The binder covers a face of the target built mainly from β-strands, where a patch of valine, leucine and isoleucine side chains lies among arginine, lysine and polar loop residues. The target is a protein from Enterobacterales annotated as an acyl-CoA dehydrogenase, possibly a single domain of it, and the binder is a nanobody (VHH). All structures and outcomes are computed rather than measured, with each effect obtained by comparing how a predictive model rates the interfaces.

Target sequence: MKLLTVLPLMILCFSAKASDFKKINGIISLYQSKNQTTFSINSSLGTTSGVCEIGGELTLIDARKGQRNRWVYSDQSSMCVVLISELDNGAMQVISKDCDKYCGVTSIGSINGTYNK

Starting binder: EVQVVESGGGLVQPGGSLRLSCAASGFISEFADVFVAWYRQAPGNQHERVAIIITESTTMYPDSVKGRFTISRDNAKNTGYLQMNSLKSEDTAVYYCAREVYDRVTFTVTDYWGQGTQVTVSS

The predicted pose of the binder on its target:
Amino acid sequence: MKLLTVLPLMILCFSAKASDFKKINGIISLYQSKNQTTFSINSSLGTTSGVCEIGGELTLIDARKGQRNRWVYSDQSSMCVVLISELDNGAMQVISKDCDKYCGVTSIGSINGTYNK
Amino acid sequence: EVQVVESGGGLVQPGGSLRLSCAASGFISEFADVFVAWYRQAPGNQHERVAIIITESTTMYPDSVKGRFTISRDNAKNTGYLQMNSLKSEDTAVYYCAREVYDRVTFTVTDYWGQGTQVTVSS
Repeated sequence: MKLLTVLPLMILCFSAKASDFKKINGIISLYQSKNQTTFSINSSLGTTSGVCEIGGELTLIDARKGQRNRWVYSDQSSMCVVLISELDNGAMQVISKDCDKYCGVTSIGSINGTYNK
Repeated sequence: EVQVVESGGGLVQPGGSLRLSCAASGFISEFADVFVAWYRQAPGNQHERVAIIITESTTMYPDSVKGRFTISRDNAKNTGYLQMNSLKSEDTAVYYCAREVYDRVTFTVTDYWGQGTQVTVSS
């Protein structure tokens, strides 16, 4: 009589929520897990412009009135700073400083703006 | 039109202190979040950002000035400040203040710069 051993089903259950927000000629994606939030932005100024591509790990900072969450991205290899504010209505407001290295010349400034669900 | 004027530069001995001011006029309060940043440039060198204040309380400094320089702002006076302590000869440069304003209506960011103020640390 053969004894059947039941192998334990090893299911790696982790959740990382991916959320996309859009504006004209731009998308920001946020990836949230328990211990980490990361982002990526792809943007342009139109069909003939170059693109901005930036992403990395976000640091949570204190939110202001009218905001649910706020994060900062800081790049140790450059002076690039990105401020991302989640507004009470769920939109993502993005402001950047000194991030031109991540952009084609004709797309500089295109990452800034309000991104909606 | 927004105008930015730096002041407070001068000649100082090593170990001394200076406080720079960055006054803005014509600022429209309906603009969202304003970055205030200080840059410096010495002859033959690239611009270096030495301080930035994001929102009301988030500040960042490069290692070259961390612990010696302190950025602050007074929004009621539309003025930013850079307190520079323990000055070294390497801090000799023209210091520029940048104020960055985001227009929520047009979705644009506009930088406003002054003419700069000279800081000379002579040994």

Numbering runs sequentially along each chain and follows no antibody scheme. Every step edits the binder and is compared with the running best, initially the starting design.

## Step 1: F35→W

Binder F35, in CDR1, rests against target L83, I95 and K97. Tryptophan leaves predicted affinity about the same and is not kept. W35 meets target V72, V81 and L83, while binder Y39 loses its contacts with target K97 and D98, so gains and losses may cancel.

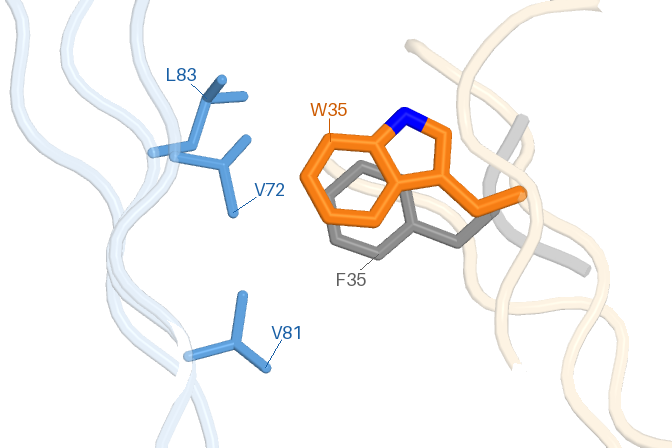
F35→W beside target V72, V81 and L83, with the old side chain in gray, the new one in orange and target residues in blue. In every panel, a dashed line is a polar contact in that particular model; the text counts only contacts that most of the models share.

## Step 2: M60→D

In CDR2, binder M60 lies against target V72 and S74. Aspartate is predicted to impair binding severely. The variant has no reliable placement on the target, plausibly because a short, charged group suits the nonpolar surface of V72 poorly.

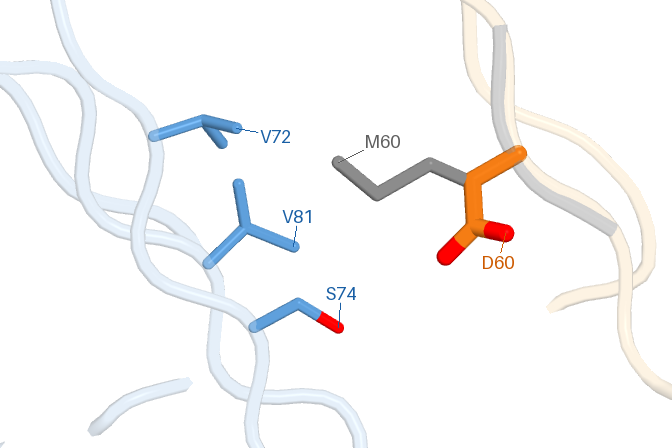
M60→D, overlaid on the earlier pose, with target V72, S74 and V81.

## Step 3: E56→P

Binder E56, also in CDR2, forms a salt bridge with target R64. With proline, predicted affinity increases, and the variant becomes the running best.

P56 has no persistent target contact, but the binder shifts. Its D33 gains a salt bridge with target R70 and contact with L83, and its T55 reaches target I61. Binder F35 and Y39 leave target K97, and Y39 loses its hydrogen bond to target D98. Proline restricts the backbone, so the benefit may come indirectly through loop shape.

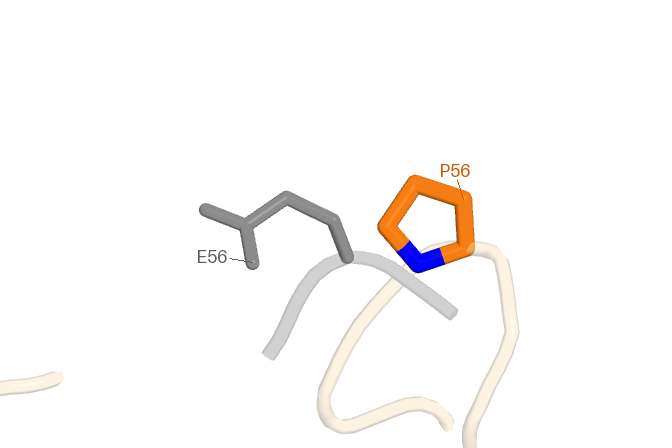
E56→P, with no target residue near enough to be drawn.

## Step 4: I54→V

In the shifted pose, binder I54 of CDR2 sits against target I61 and V72. The valine variant underperforms in silico. One carbon smaller, V54 keeps I61 but loses V72, which suggests that it underfills this patch.

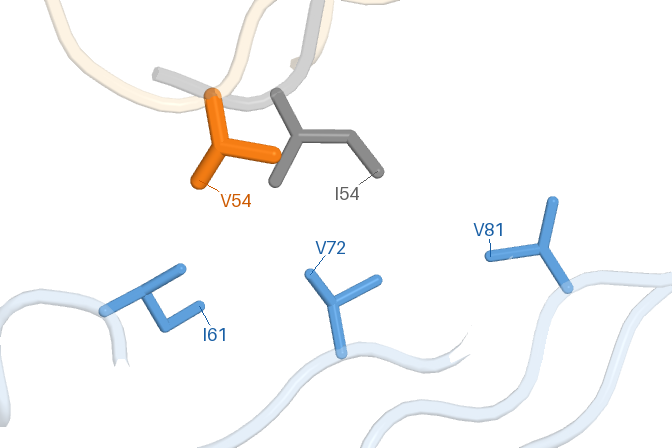
I54→V with target I61, V72 and V81.

## Step 5: I54→L

Leucine, an isomer of isoleucine, replaces binder I54 at its contact with target I61 and V72. Predicted affinity decreases. L54 retains only V72, so touching both residues seems to depend on branching as well as size.

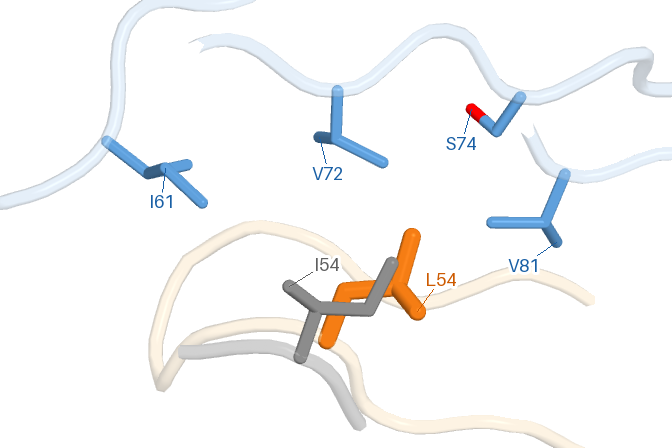
I54→L with target I61, V72, S74 and V81.

## Step 6: D33→I

Binder D33, in CDR1, forms salt bridges with target R64 and R70 and touches L83. The isoleucine variant is expected to be a much weaker binder. I33 leans on R70 but cannot pair with either positive charge, the likely source of the loss.

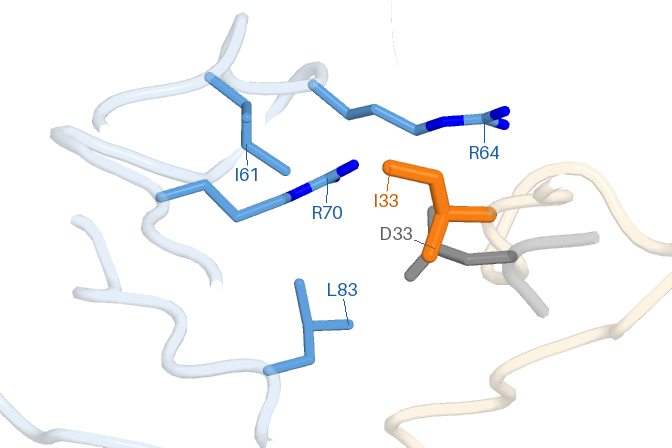
D33→I with target I61, R64, R70 and L83.

## Step 7: M60→F

In the running best, binder M60 touches only target S74. Phenylalanine outperforms it in silico and is carried forward alongside P56. F60 covers both target V72 and S74, probably because a flat, rigid ring lies across the strand better than a flexible chain does.

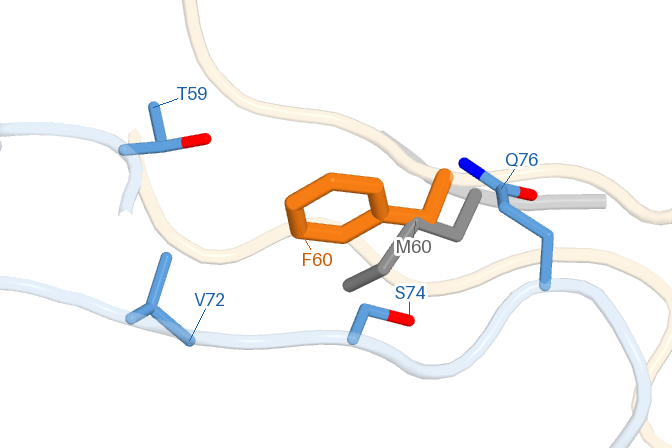
M60→F with target T59, V72, S74 and Q76.

## Step 8: A32→S

Binder A32, in CDR1, only grazes target R64. Serine makes no appreciable difference to predicted binding, and alanine stays. S32 is equally peripheral, apparently leaving its hydroxyl little to do.

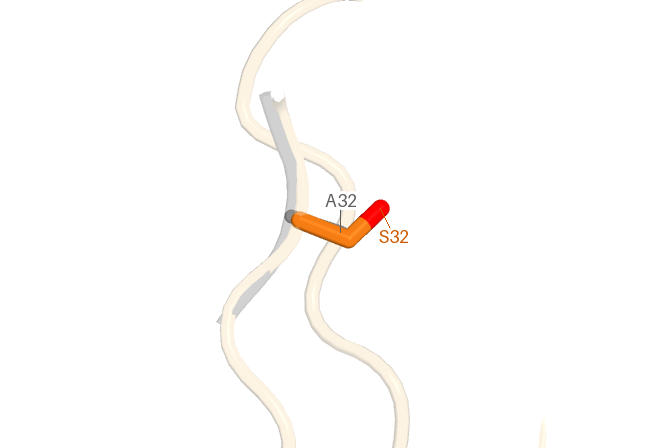
A32→S, with no target residue within drawing range.

## Step 9: I54→L

With F60 now present in the binder, I54 still touches target I61 and V72. Leucine is again predicted to impair binding. L54 loses I61 as before, suggesting that the shape preference holds with either residue at position 60.

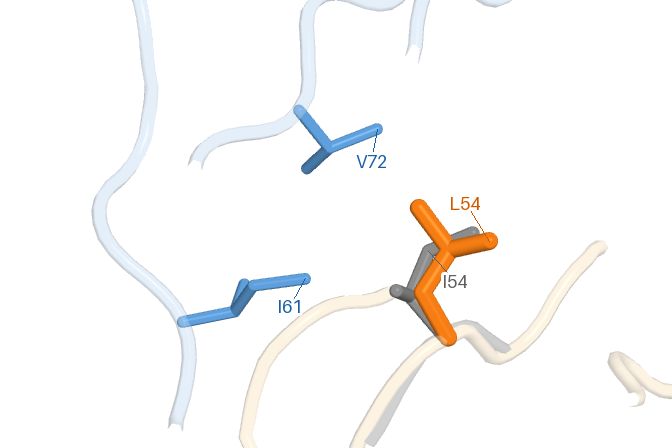
I54→L with target I61 and V72.

## Step 10: D33→V

Valine is close in size to binder D33, which pairs with target R64 and R70 and contacts L83. Predicted affinity decreases sharply. V33 makes no lasting target contact. Together with step 6, this points to the missing carboxylate more than to bulk.

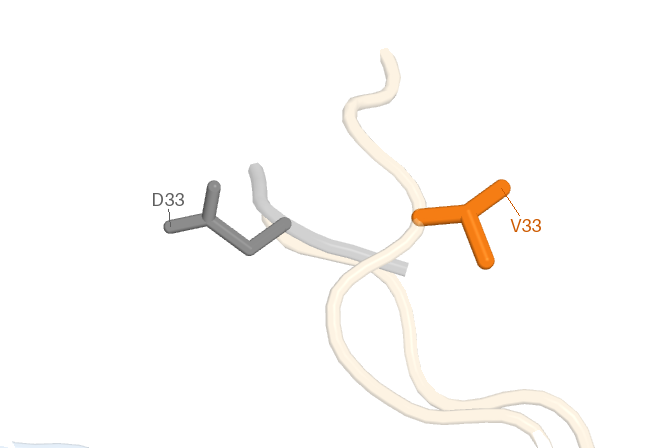
D33→V, with no target residue close enough to show.

## Step 11: I54→N

This edit puts a polar amide where binder I54 meets target I61 and V72. The result is expected to be a far weaker binder. No dependable bound arrangement emerges, perhaps because these two hydrocarbon side chains offer asparagine no hydrogen-bond partner.

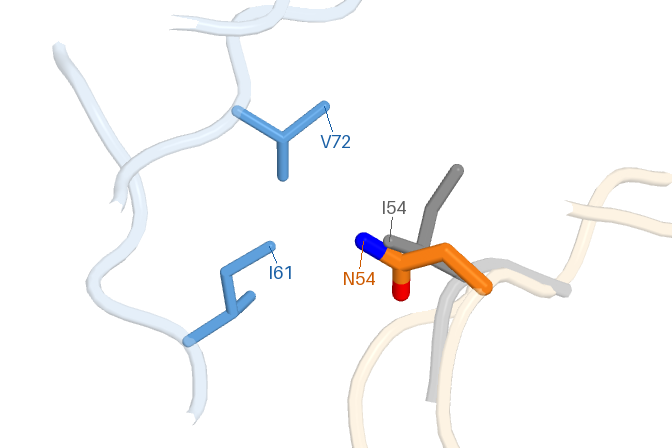
I54→N, overlaid on the earlier pose, with target I61 and V72.

## Step 12: F60→W

Tryptophan enlarges the ring of binder F60, which covers target V72 and S74. It underperforms phenylalanine in silico. W60 keeps both contacts and adds target Q76, so the contacts do not explain the decline, though the larger ring may fit less comfortably.

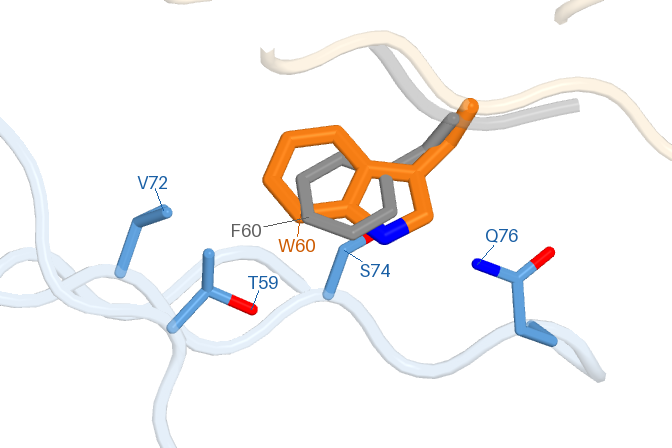
F60→W with target T59, V72, S74 and Q76.

## Step 13: V109→L

Binder V109, in CDR3, rests on target K97. Leucine is predicted to impair binding greatly. L109 touches target I95 instead, and the binder moves. Its R49 gains a salt bridge with target D98, but its D33 loses those with target R64 and R70. The longer side chain may displace the binder at a cost the new contacts cannot repay.

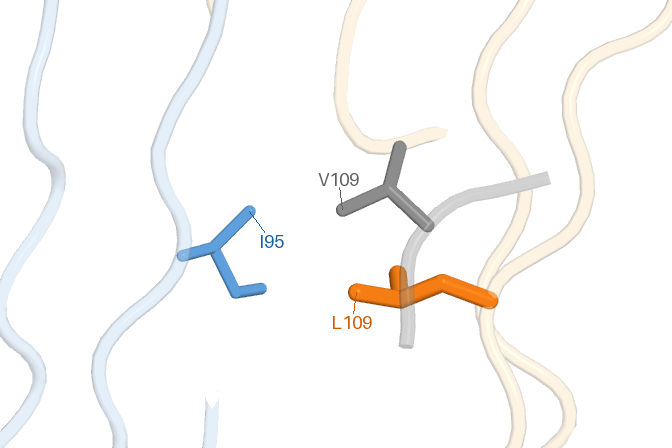
V109→L with target I95.

## Step 14: R104→F

Binder R104, in CDR3, touches target R64 and holds its positive charge near both R64 and R70. Predicted affinity is essentially unchanged with phenylalanine, and the edit is not kept. F104 contacts target R64 and I95. Removing the charge brings no clear gain, suggesting that the repulsion costs little.

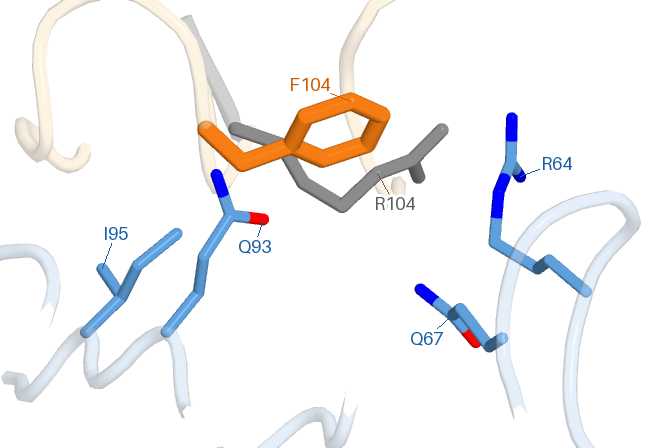
R104→F with target R64, Q67, Q93 and I95.

## Step 15: F107→Y

Binder F107, in CDR3, lies against target Q93 and G113 and makes a backbone hydrogen bond to N112. Tyrosine underperforms by a wide margin in silico. Y107 merely brushes target T114, the pose changes, and binder D33 loses both salt bridges. The added hydroxyl probably cannot be accommodated where the ring sat.

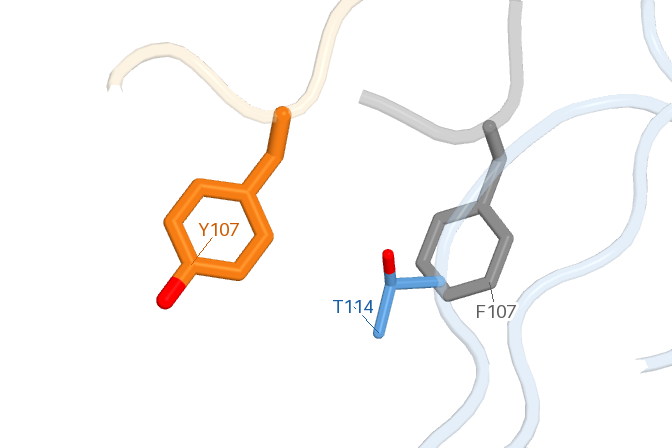
F107→Y with target T114.

## Step 16: R104→I

Isoleucine replaces binder R104 next to target R64 and R70. The variant is expected to bind about as well as the running best, which keeps arginine. I104 contacts target Q93 and I95, consistent with a position that accepts quite different side chains.

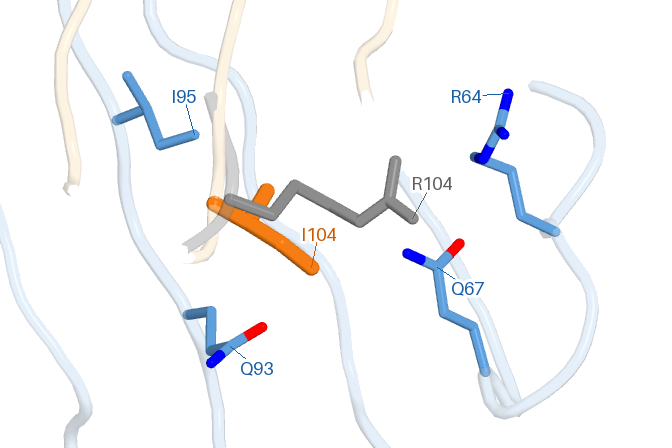
R104→I with target R64, Q67, Q93 and I95.

## Step 17: E100→W

Binder E100, in CDR3, lies alongside target K97. With tryptophan, predicted affinity decreases. W100 still touches K97, and binder Y39 and R49 gain bonds to target D98. However, binder Y39, R49 and I54 lose contacts with target M79, S74 and I61, respectively. Either the added bulk or the loss of a negative charge near the lysine could be responsible.

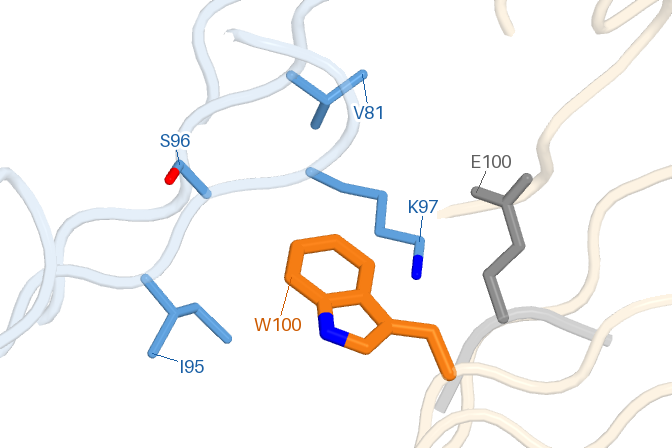
E100→W with target V81, I95, S96 and K97.

## Step 18: Y102→V

Binder Y102, in CDR3, spreads over target V81, L83, I95 and K97. Valine is predicted to impair binding markedly. V102 reaches only I95 and probably leaves much of the nonpolar patch uncovered.

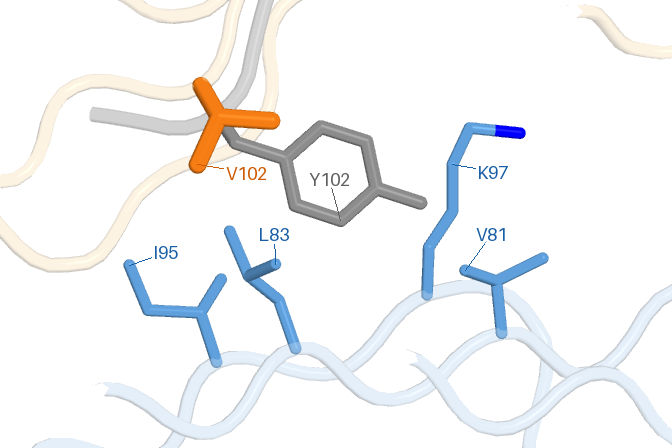
Y102→V with target V81, L83, I95 and K97.

## The best design and what the target favors

The best design overall carries E56→P + M60→F and is expected to be a far stronger binder than the start, with a confidently modelled interface.

Final binder: EVQVVESGGGLVQPGGSLRLSCAASGFISEFADVFVAWYRQAPGNQHERVAIIITPSTTFYPDSVKGRFTISRDNAKNTGYLQMNSLKSEDTAVYYCAREVYDRVTFTVTDYWGQGTQVTVSS

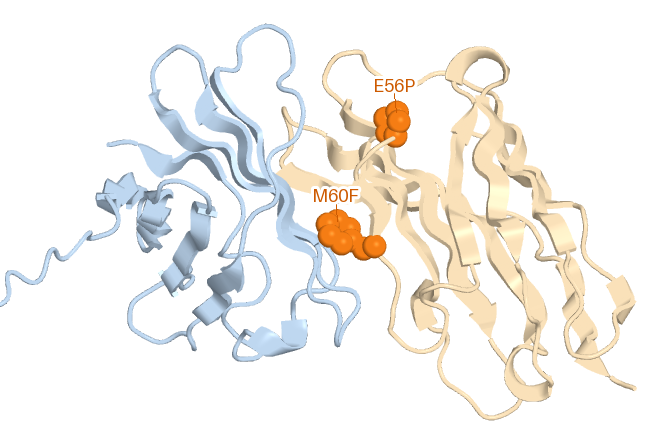
The whole final complex, with the target in pale blue, the binder in pale orange and the side chains that differ from the start as orange spheres.

The predictions favor closely fitted nonpolar and aromatic side chains over the strands, with acidic partners for the target's basic residues. Binder position 33 is best served by aspartate, facing target R64 and R70. Position 54 favors isoleucine across target I61 and V72, and position 60 favors phenylalanine over target V72 and S74. Proline at 56 appears to support this arrangement indirectly.

In CDR3, the predictions favor a large ring at 102 over target V81, L83 and I95, phenylalanine at 107 against target Q93 and G113, and compact valine at 109 with glutamate at 100 beside target K97. Binder D111 also pairs with K97, and framework residues Y39, H47 and R49 touch target M79, although no edit tests these four positions. Binder positions 32, 35 and 104 tolerate the edits tried without clear gain.

The predictions disfavor nonpolar replacements at 33, asparagine at 54, aspartate at 60, a small residue at 102 and tryptophan at 60 or 100. They also caution against seemingly conservative edits at 54, 107 and 109, where a moved branch, an added hydroxyl or a difference of one carbon is enough to lower predicted affinity.